Q: A tyrosine sits beside a glycine in a loop at this binding site. What protein is it part of?

A: An AraC family transcriptional regulator from Caulobacterales, possibly just one domain, paired here with a 64-residue minibinder. All structures and effects come from comparing computed models, and none is measured.

Q: So these are the starting sequences?

Target: MVYDEARDPARSEDPPKASQASLFNTASSAKALVRQAEYNVASALPRRVIDDVLADTLGVPTDVLRAAFARVHGASIYRALLKFRVKLVDLTLASDPELSPRAVAQVCGFGYFGRFHQIYRRDTGRSPEASSTRDLTGADMLQRARAAVAATVARVFEGIEATTVSGEARSVDAAPAASAPAVASLRP

Binder: SEKELRKEMFEKVVKRYEKGEPFNSLFDEAKSEKEEEFLSEAADFISERAGMSADDLRKLFFSQ

The predicted pose of the binder on its target:
């Protein structure tokens, strides 16, 4: 945490103190808010969560959510979540080379695989199909992809529900069992 | 205006669909984030419903 520079005794007066504390709290709150937003988006996949619903779920106005994403990622909610979903696909494909890139992308909300492929190649210089030639549309591959994405989400967000719940210093792990990492030690 | 932009972006995608062409280059041509977002919405909607006629896709997409 950056200490309050504007409070330096040489220059600082008392009035700016509250503003600077708000700024530090706002920065810390922005990071936590964005991480919670990302978790909610990941938990809803493949369904899209519109910005107003996401903000309402998090208990903040949509403009506050937009400001948090701008502060944390330097990007709009749309841009940040697009990159976030691409990252989830990338991490999931790394965990199991037998997975179909198309199936994993679909589970992560990319109904048009071409968009994911375009972004992935631009960002990495590689094709996501390098490890799989199967364009599997069968229920078995989709089920495997869903499980793998869920495991990725659990691994990426390990501890987040405990942090949210511990805002009251309570141990209430039972309620979030559905979102707990079922296979947190899942092999890559 | 956003409604008009959304309709315009959908028409760009469905025209590619009618021709059997990929949608990728449309995203490179987007002039704003809102255009890209509407292109993405349209591309996902159409891809999930491949096999439907363009006219049926239009009816369904705008039947909100």
């Amino acid at each position: 945490m950056v200490y309050d520079e504007a409070r330096d005794p040489a220059r600082s007066e008392d009035p700016p103190k509250a503003s600077q504390a708000s700024l530090f709290n706002t920065a810390s709150s922005a990071k936590a808010l964005v991480r919670q937003a990302e978790y909610n988006v990941a938990s809803a996949l493949p369904r899209r969560v519109i910005d107003d619903v996401l903000a309402d779920t998090l208990g903040v106005p949509t403009d506050v959510l937009r400001a948090a994403f701008a502060r944390v990622h330097g990007a709009s909610i749309y841009r940040a979540l697009l990159k976030f979903r691409v990252k989830l696909v990338d991490l999931t494909l790394a965990s199991d080379p037998e997975l179909s890139p198309r199936a994993v992308a679909q589970v992560c909300g990319f109904g048009y695989f071409g968009r994911f492929h375009q972004i992935y190649r631009r960002d990495t210089g590689r094709s996501p199909e390098a490890s799989s030639t199967r364009d599997l549309t069968g229920a078995d591959m989709l089920q495997r992809a869903r499980a793998a994405v869920a495991a990725t989400v659990a691994r990426v967000f390990e501890g987040i529900e405990a942090t949210t719940v511990s805002g009251e210093a309570r141990s209430v792990d039972a309620a979030p069992a559905a979102s707990a990492p079922a296979v947190a030690s899942l092999r890559p | 205006s956003e409604k008009e932009l959304r309709k315009e972006m959908f028409e760009k995608v469905v025209k590619r669909y009618e021709k059997g062409e990929p949608f990728n280059s449309l995203f490179d041509e987007a002039k704003s984030e809102k255009e890209e977002e509407f292109l993405s919405e349209a591309a996902d909607f159409i891809s999930e419903r491949a096999g439907m006629s363009a006219d049926d896709l239009r009816k369904l997409f705008f039947s909100q």

A: Yes. The binder's second and third helices face the target's loop tyrosine, Tyr112, along with its helical Tyr78 and several arginines.

Q: What comes of changing the binder's phenylalanine 23 to tryptophan, aspartate 44 to serine and glutamate 48 to glycine?

A: Predicted affinity falls sharply. Phe23 originally rests against target Tyr112, while Asp44 hydrogen-bonds to that loop's backbone. The variant has no reliable placement, and the substitutions cannot be judged separately.

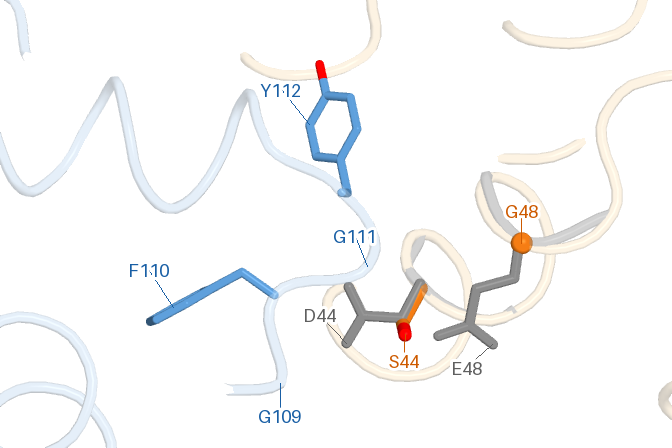
Aspartate 44 to serine and glutamate 48 to glycine near target Gly111 and Tyr112, with old side chains gray, new ones orange and target residues blue. Throughout, dashed lines are the polar contacts of just the one model drawn; the text follows the consensus of the predictions, so the two can differ.

Q: And proline 22 to serine, glutamate 37 to proline and glutamate 48 to aspartate?

A: This comes out far behind in the prediction, with no dependable pose. Glu37 normally pairs with target Arg48 and leans on Tyr78. Proline removes that charge and may distort the third helix, though it isn't tested alone.

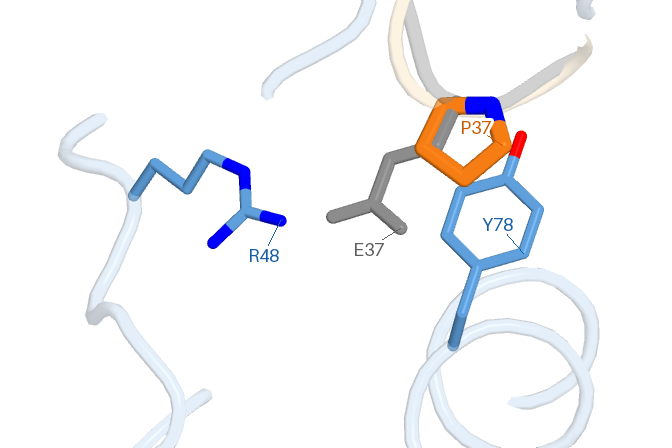
Glutamate 37 to proline, near target Arg48 and Tyr78.

Q: Serine 40 to asparagine?

A: It is predicted to be harmless, but no help. Serine only grazes target Tyr78, whereas asparagine hydrogen-bonds to it. Binder Glu36 meanwhile loses its packing against target Arg115, perhaps offsetting the gain.

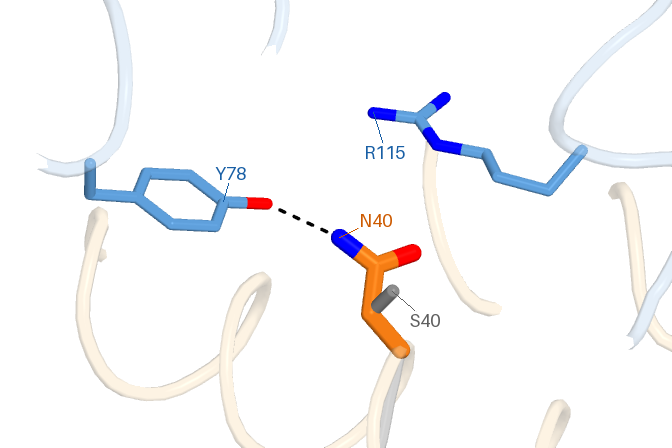
Serine 40 to asparagine, near target Tyr78 and Arg115.

Q: What about phenylalanine 23 to glutamate?

A: The binder is far less likely to bind, by the model, and finds no convincing position. A charged side chain is probably a poor replacement for the ring lying against target Tyr112.

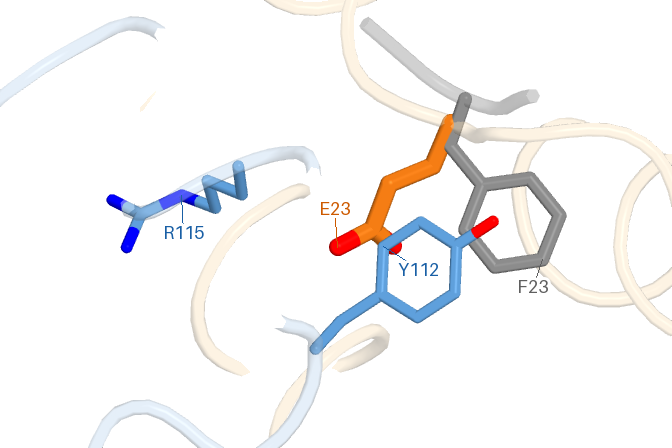
Phenylalanine 23 to glutamate, near target Tyr112 and Arg115.

Q: Aspartate 44 to asparagine, serine 47 to asparagine and phenylalanine 61 to tyrosine?

A: Together they are predicted to be very harmful. Asn44 keeps the hydrogen bond to target Gly111 but loses the one to Tyr112, and Asn47 hardly reaches that ring. The binder shifts, loosening its second helix's hold on Tyr112 too. Position 61 stays off the interface.

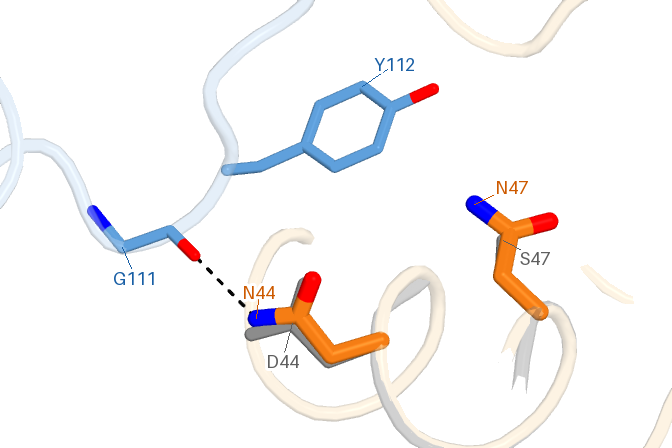
Aspartate 44 and serine 47 to asparagine, near target Gly111 and Tyr112.

Q: Serine 40 to aspartate?

A: Predicted affinity rises, and this becomes the working design. Asp40 hydrogen-bonds and nestles against target Tyr78 and forms a salt bridge with Arg115, although binder Glu36 gives up some contact with both. Since similarly sized asparagine brings no gain, the negative charge probably makes the difference.

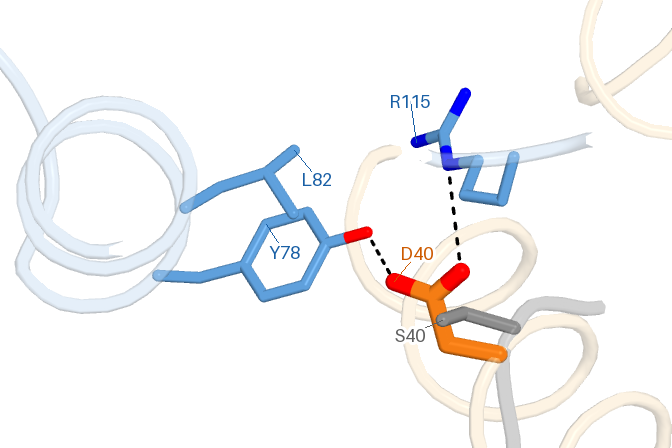
Serine 40 to aspartate, near target Tyr78, Leu82 and Arg115.

Q: On that design, asparagine 24 to aspartate, glutamate 36 to aspartate and glutamate 48 to tyrosine?

A: The trio comes out ahead in the prediction and joins the working design. Where Glu48 meets only target Gly111, Tyr48 also covers Gly109 and Gln106, hydrogen-bonding to the latter's backbone. Glycines leave the backbone exposed, which may suit a flat ring.

Asp36 keeps the salt bridges to target Arg79 and Arg115 and adds hydrogen bonding to Tyr78. Asp24 holds target Tyr112 but releases Gly114 and Gln118. In the shifted pose, binder Asp40 trades its Tyr78 hydrogen bond for a salt bridge with target Arg48. The credit can't be divided from this round.

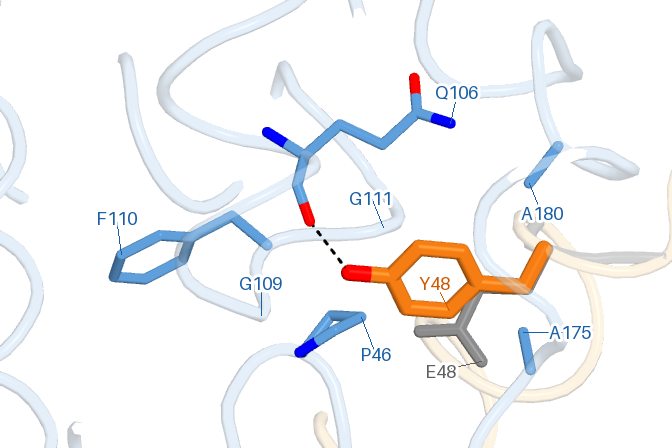
Glutamate 48 to tyrosine, near target Gln106, Gly109, Phe110 and Gly111.

Q: Aspartate 44 to serine, by itself?

A: The prediction is about level, so Asp44 stays. Serine loses the salt bridge to target Arg48 but hydrogen-bonds to the backbone of Gly109 as well as Gly111. The binder moves and its Asp40 pairs with target Arg85, possibly compensating.

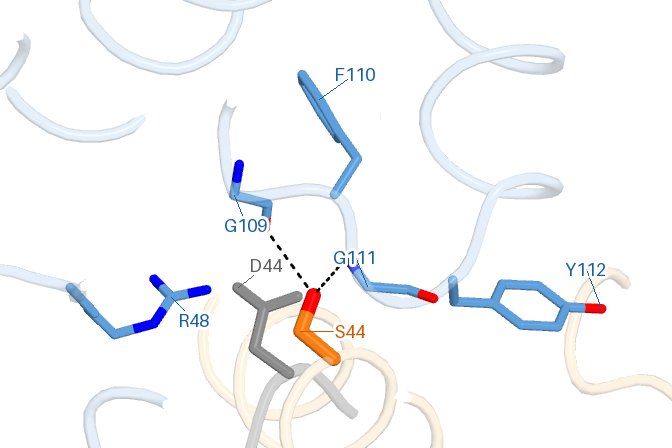
Aspartate 44 to serine, near target Arg48, Gly109 and Gly111.

Q: Glutamate 37 to leucine, alanine 50 to glutamate and glutamine 64 to glycine?

A: Predicted affinity falls. Leucine still touches target Tyr78 and removes a negative charge near Asp51, but as the pose changes, binder Asp40 slips off Tyr78 and Tyr48 off Gly109. Loop positions 50 and 64 make no lasting target contact, and the cause remains uncertain.

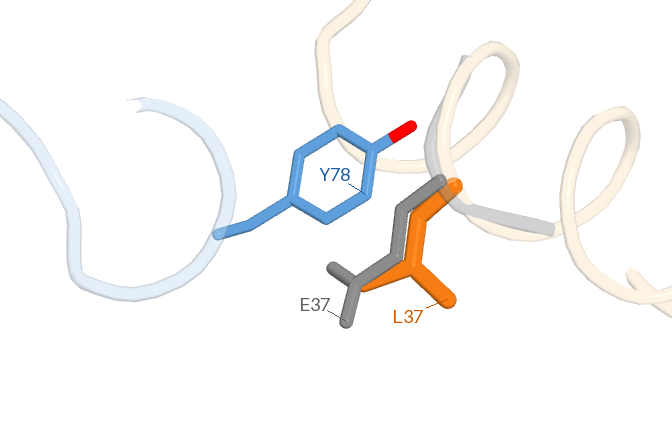
Glutamate 37 to leucine, near target Tyr78.

Q: Phenylalanine 38 to histidine?

A: It makes little difference to the prediction and isn't kept. Although on the third helix, neither side chain steadily engages the target.

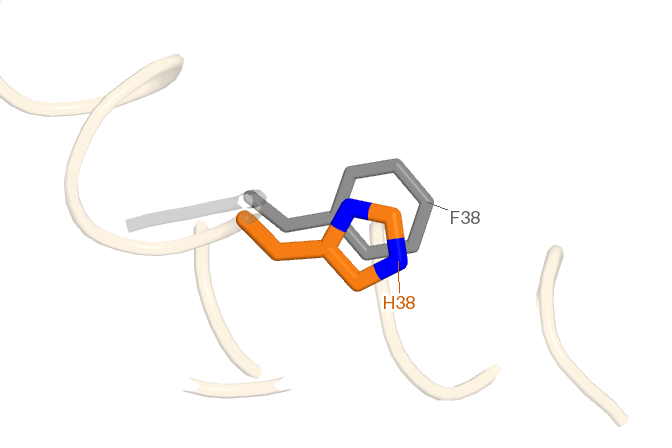
Phenylalanine 38 to histidine, with no target residue close enough to draw.

Q: How does tyrosine 48 to proline fare?

A: The design is less likely to bind, by the model. Proline touches only target Gly111, losing Gln106 and Gly109, and new loop hydrogen bonds from binder Asp44 and Ser47 don't make up for it. This suggests the tyrosine's reach matters, though proline may also disturb the helix.

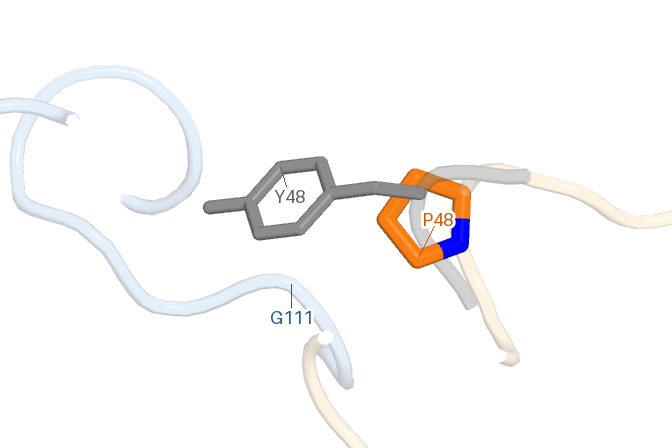
Tyrosine 48 to proline, near target Gly111.

Q: Phenylalanine 27 to arginine, aspartate 28 to threonine and aspartate 44 to serine?

A: That set lands far behind in the prediction. Arg27 puts a positive charge against target Arg115, where the uncharged ring normally lies. Thr28 loses the hydrogen bond to target Gln118, and Ser44 only brushes the loop. Because Ser44 alone is tolerated, suspicion falls on the second-helix substitutions, or the combination.

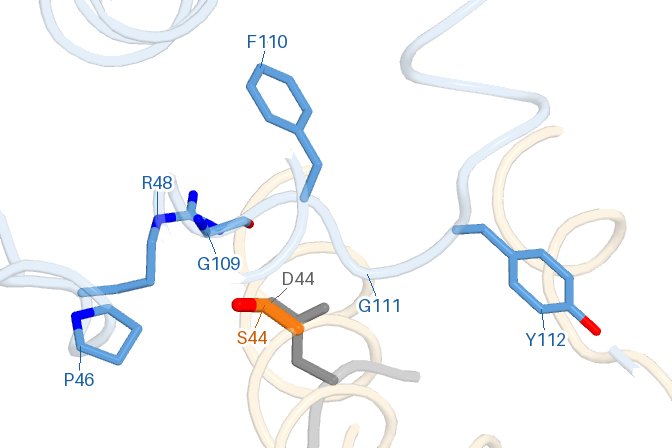
Aspartate 44 to serine, near target Arg48, Gly109, Phe110 and Gly111.

Q: Glutamate 41 to arginine?

A: Predicted affinity hardly moves, and Glu41 remains. Glutamate rests against target Arg48; arginine brings a like charge there but hydrogen-bonds to the backbone of Val49. With binder Phe27 also reaching target Tyr112, gains and losses may cancel.

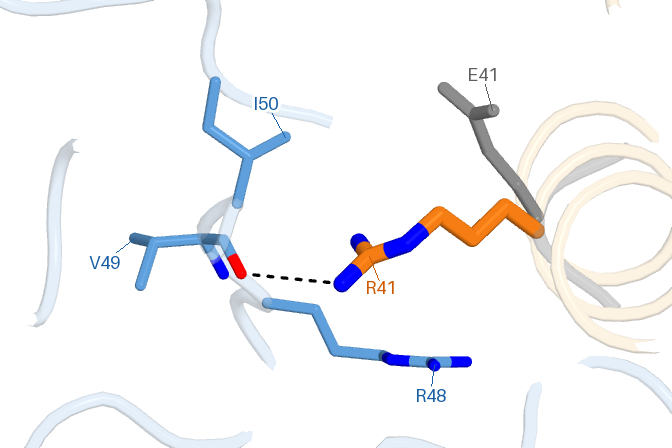
Glutamate 41 to arginine, near target Arg48, Val49 and Ile50.

Q: Phenylalanine 27 to isoleucine, aspartate 28 to glutamate and glutamate 41 to aspartate?

A: These conservative substitutions are predicted to be very harmful. Ile27 keeps target Arg115 and adds Tyr112, but Glu28 loses the Gln118 hydrogen bond and Asp41 scarcely reaches Arg48. Binder Glu33, Asp36 and Asp40 all lose some hold on target Tyr78 as the pose moves, suggesting that shape matters alongside charge.

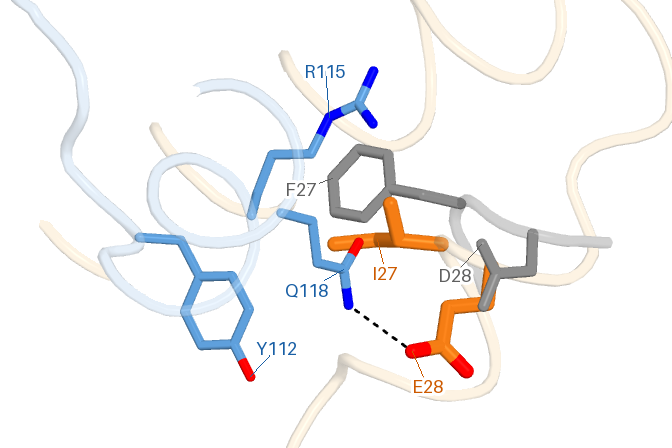
Phenylalanine 27 to isoleucine and aspartate 28 to glutamate, near target Tyr112, Arg115 and Gln118.

Q: Glutamate 37 to aspartate, arginine 49 to leucine and glutamine 64 to methionine?

A: Predicted affinity falls steeply, and the model cannot place the binder with confidence. Of the replaced residues, only Glu37 has a steady target contact, against Tyr78.

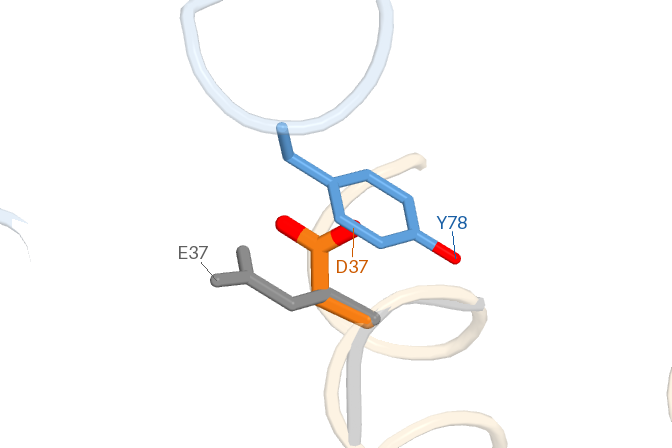
Glutamate 37 to aspartate, near target Tyr78.

Q: And glutamate 37 to aspartate alone?

A: It too is far less likely to bind, by the model, again without a trustworthy pose. This substitution could therefore account for the previous round. The shorter side chain may fit poorly against target Tyr78 while retaining a negative charge near Asp51, but no new contacts confirm that.

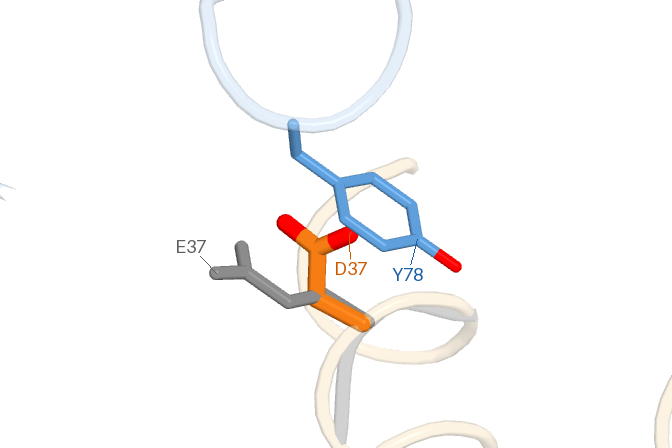
The lone substitution of glutamate 37 to aspartate, near target Tyr78.

Q: Aspartate 36 to glutamate, glutamate 37 to lysine and alanine 50 to threonine?

A: The variant comes out behind in the prediction. Lys37 forms a salt bridge with target Asp51 and still touches Tyr78, but Glu36 loses the hydrogen bonding to that tyrosine. Binder Asp40 regains its own Tyr78 hydrogen bond while leaving target Arg48, and binder Tyr48 leaves Gly109. Thr50 stays clear of the target. The losses seem to outweigh the new charge pair.

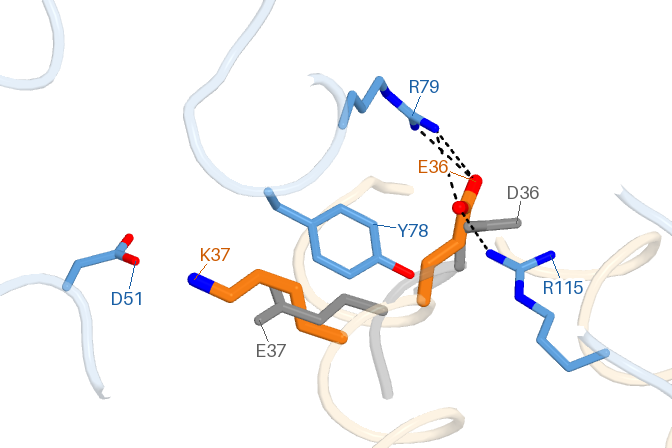
Aspartate 36 to glutamate and glutamate 37 to lysine, near target Asp51, Tyr78, Arg79 and Arg115.

Q: Which design is best overall?

A: The one carrying Asp24, Asp36, Asp40 and Tyr48. It comes out far ahead of the start in the prediction, with a confidently modelled interface.

Final binder: SEKELRKEMFEKVVKRYEKGEPFDSLFDEAKSEKEDEFLDEAADFISYRAGMSADDLRKLFFSQ

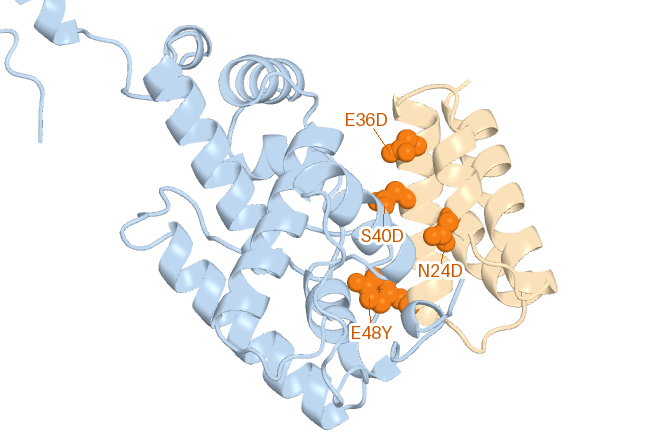
The final complex, with the target pale blue, the binder pale orange and side chains that differ from the start as orange spheres.

Q: What does this target want from a binder?

A: The predictions favor an acidic helix face, with binder Glu33, Asp36 and Asp40 surrounding target Tyr78 and pairing with Arg48, Arg79 and Arg115. They also favor covering the target's loop, with binder Phe23, Asp24, Ala43 and Ser47 against Tyr112, a small hydrogen-bonding residue at 44, and tyrosine at 48 across the glycines.

Binder Phe27 and Asp28 seem worth keeping for target Arg115 and Gln118, though neither is changed alone. Positions 38 and 41 tolerate the replacements tried. The clearest things to avoid, by the model, are glutamate at 23, proline at 48 and shortening Glu37 to aspartate.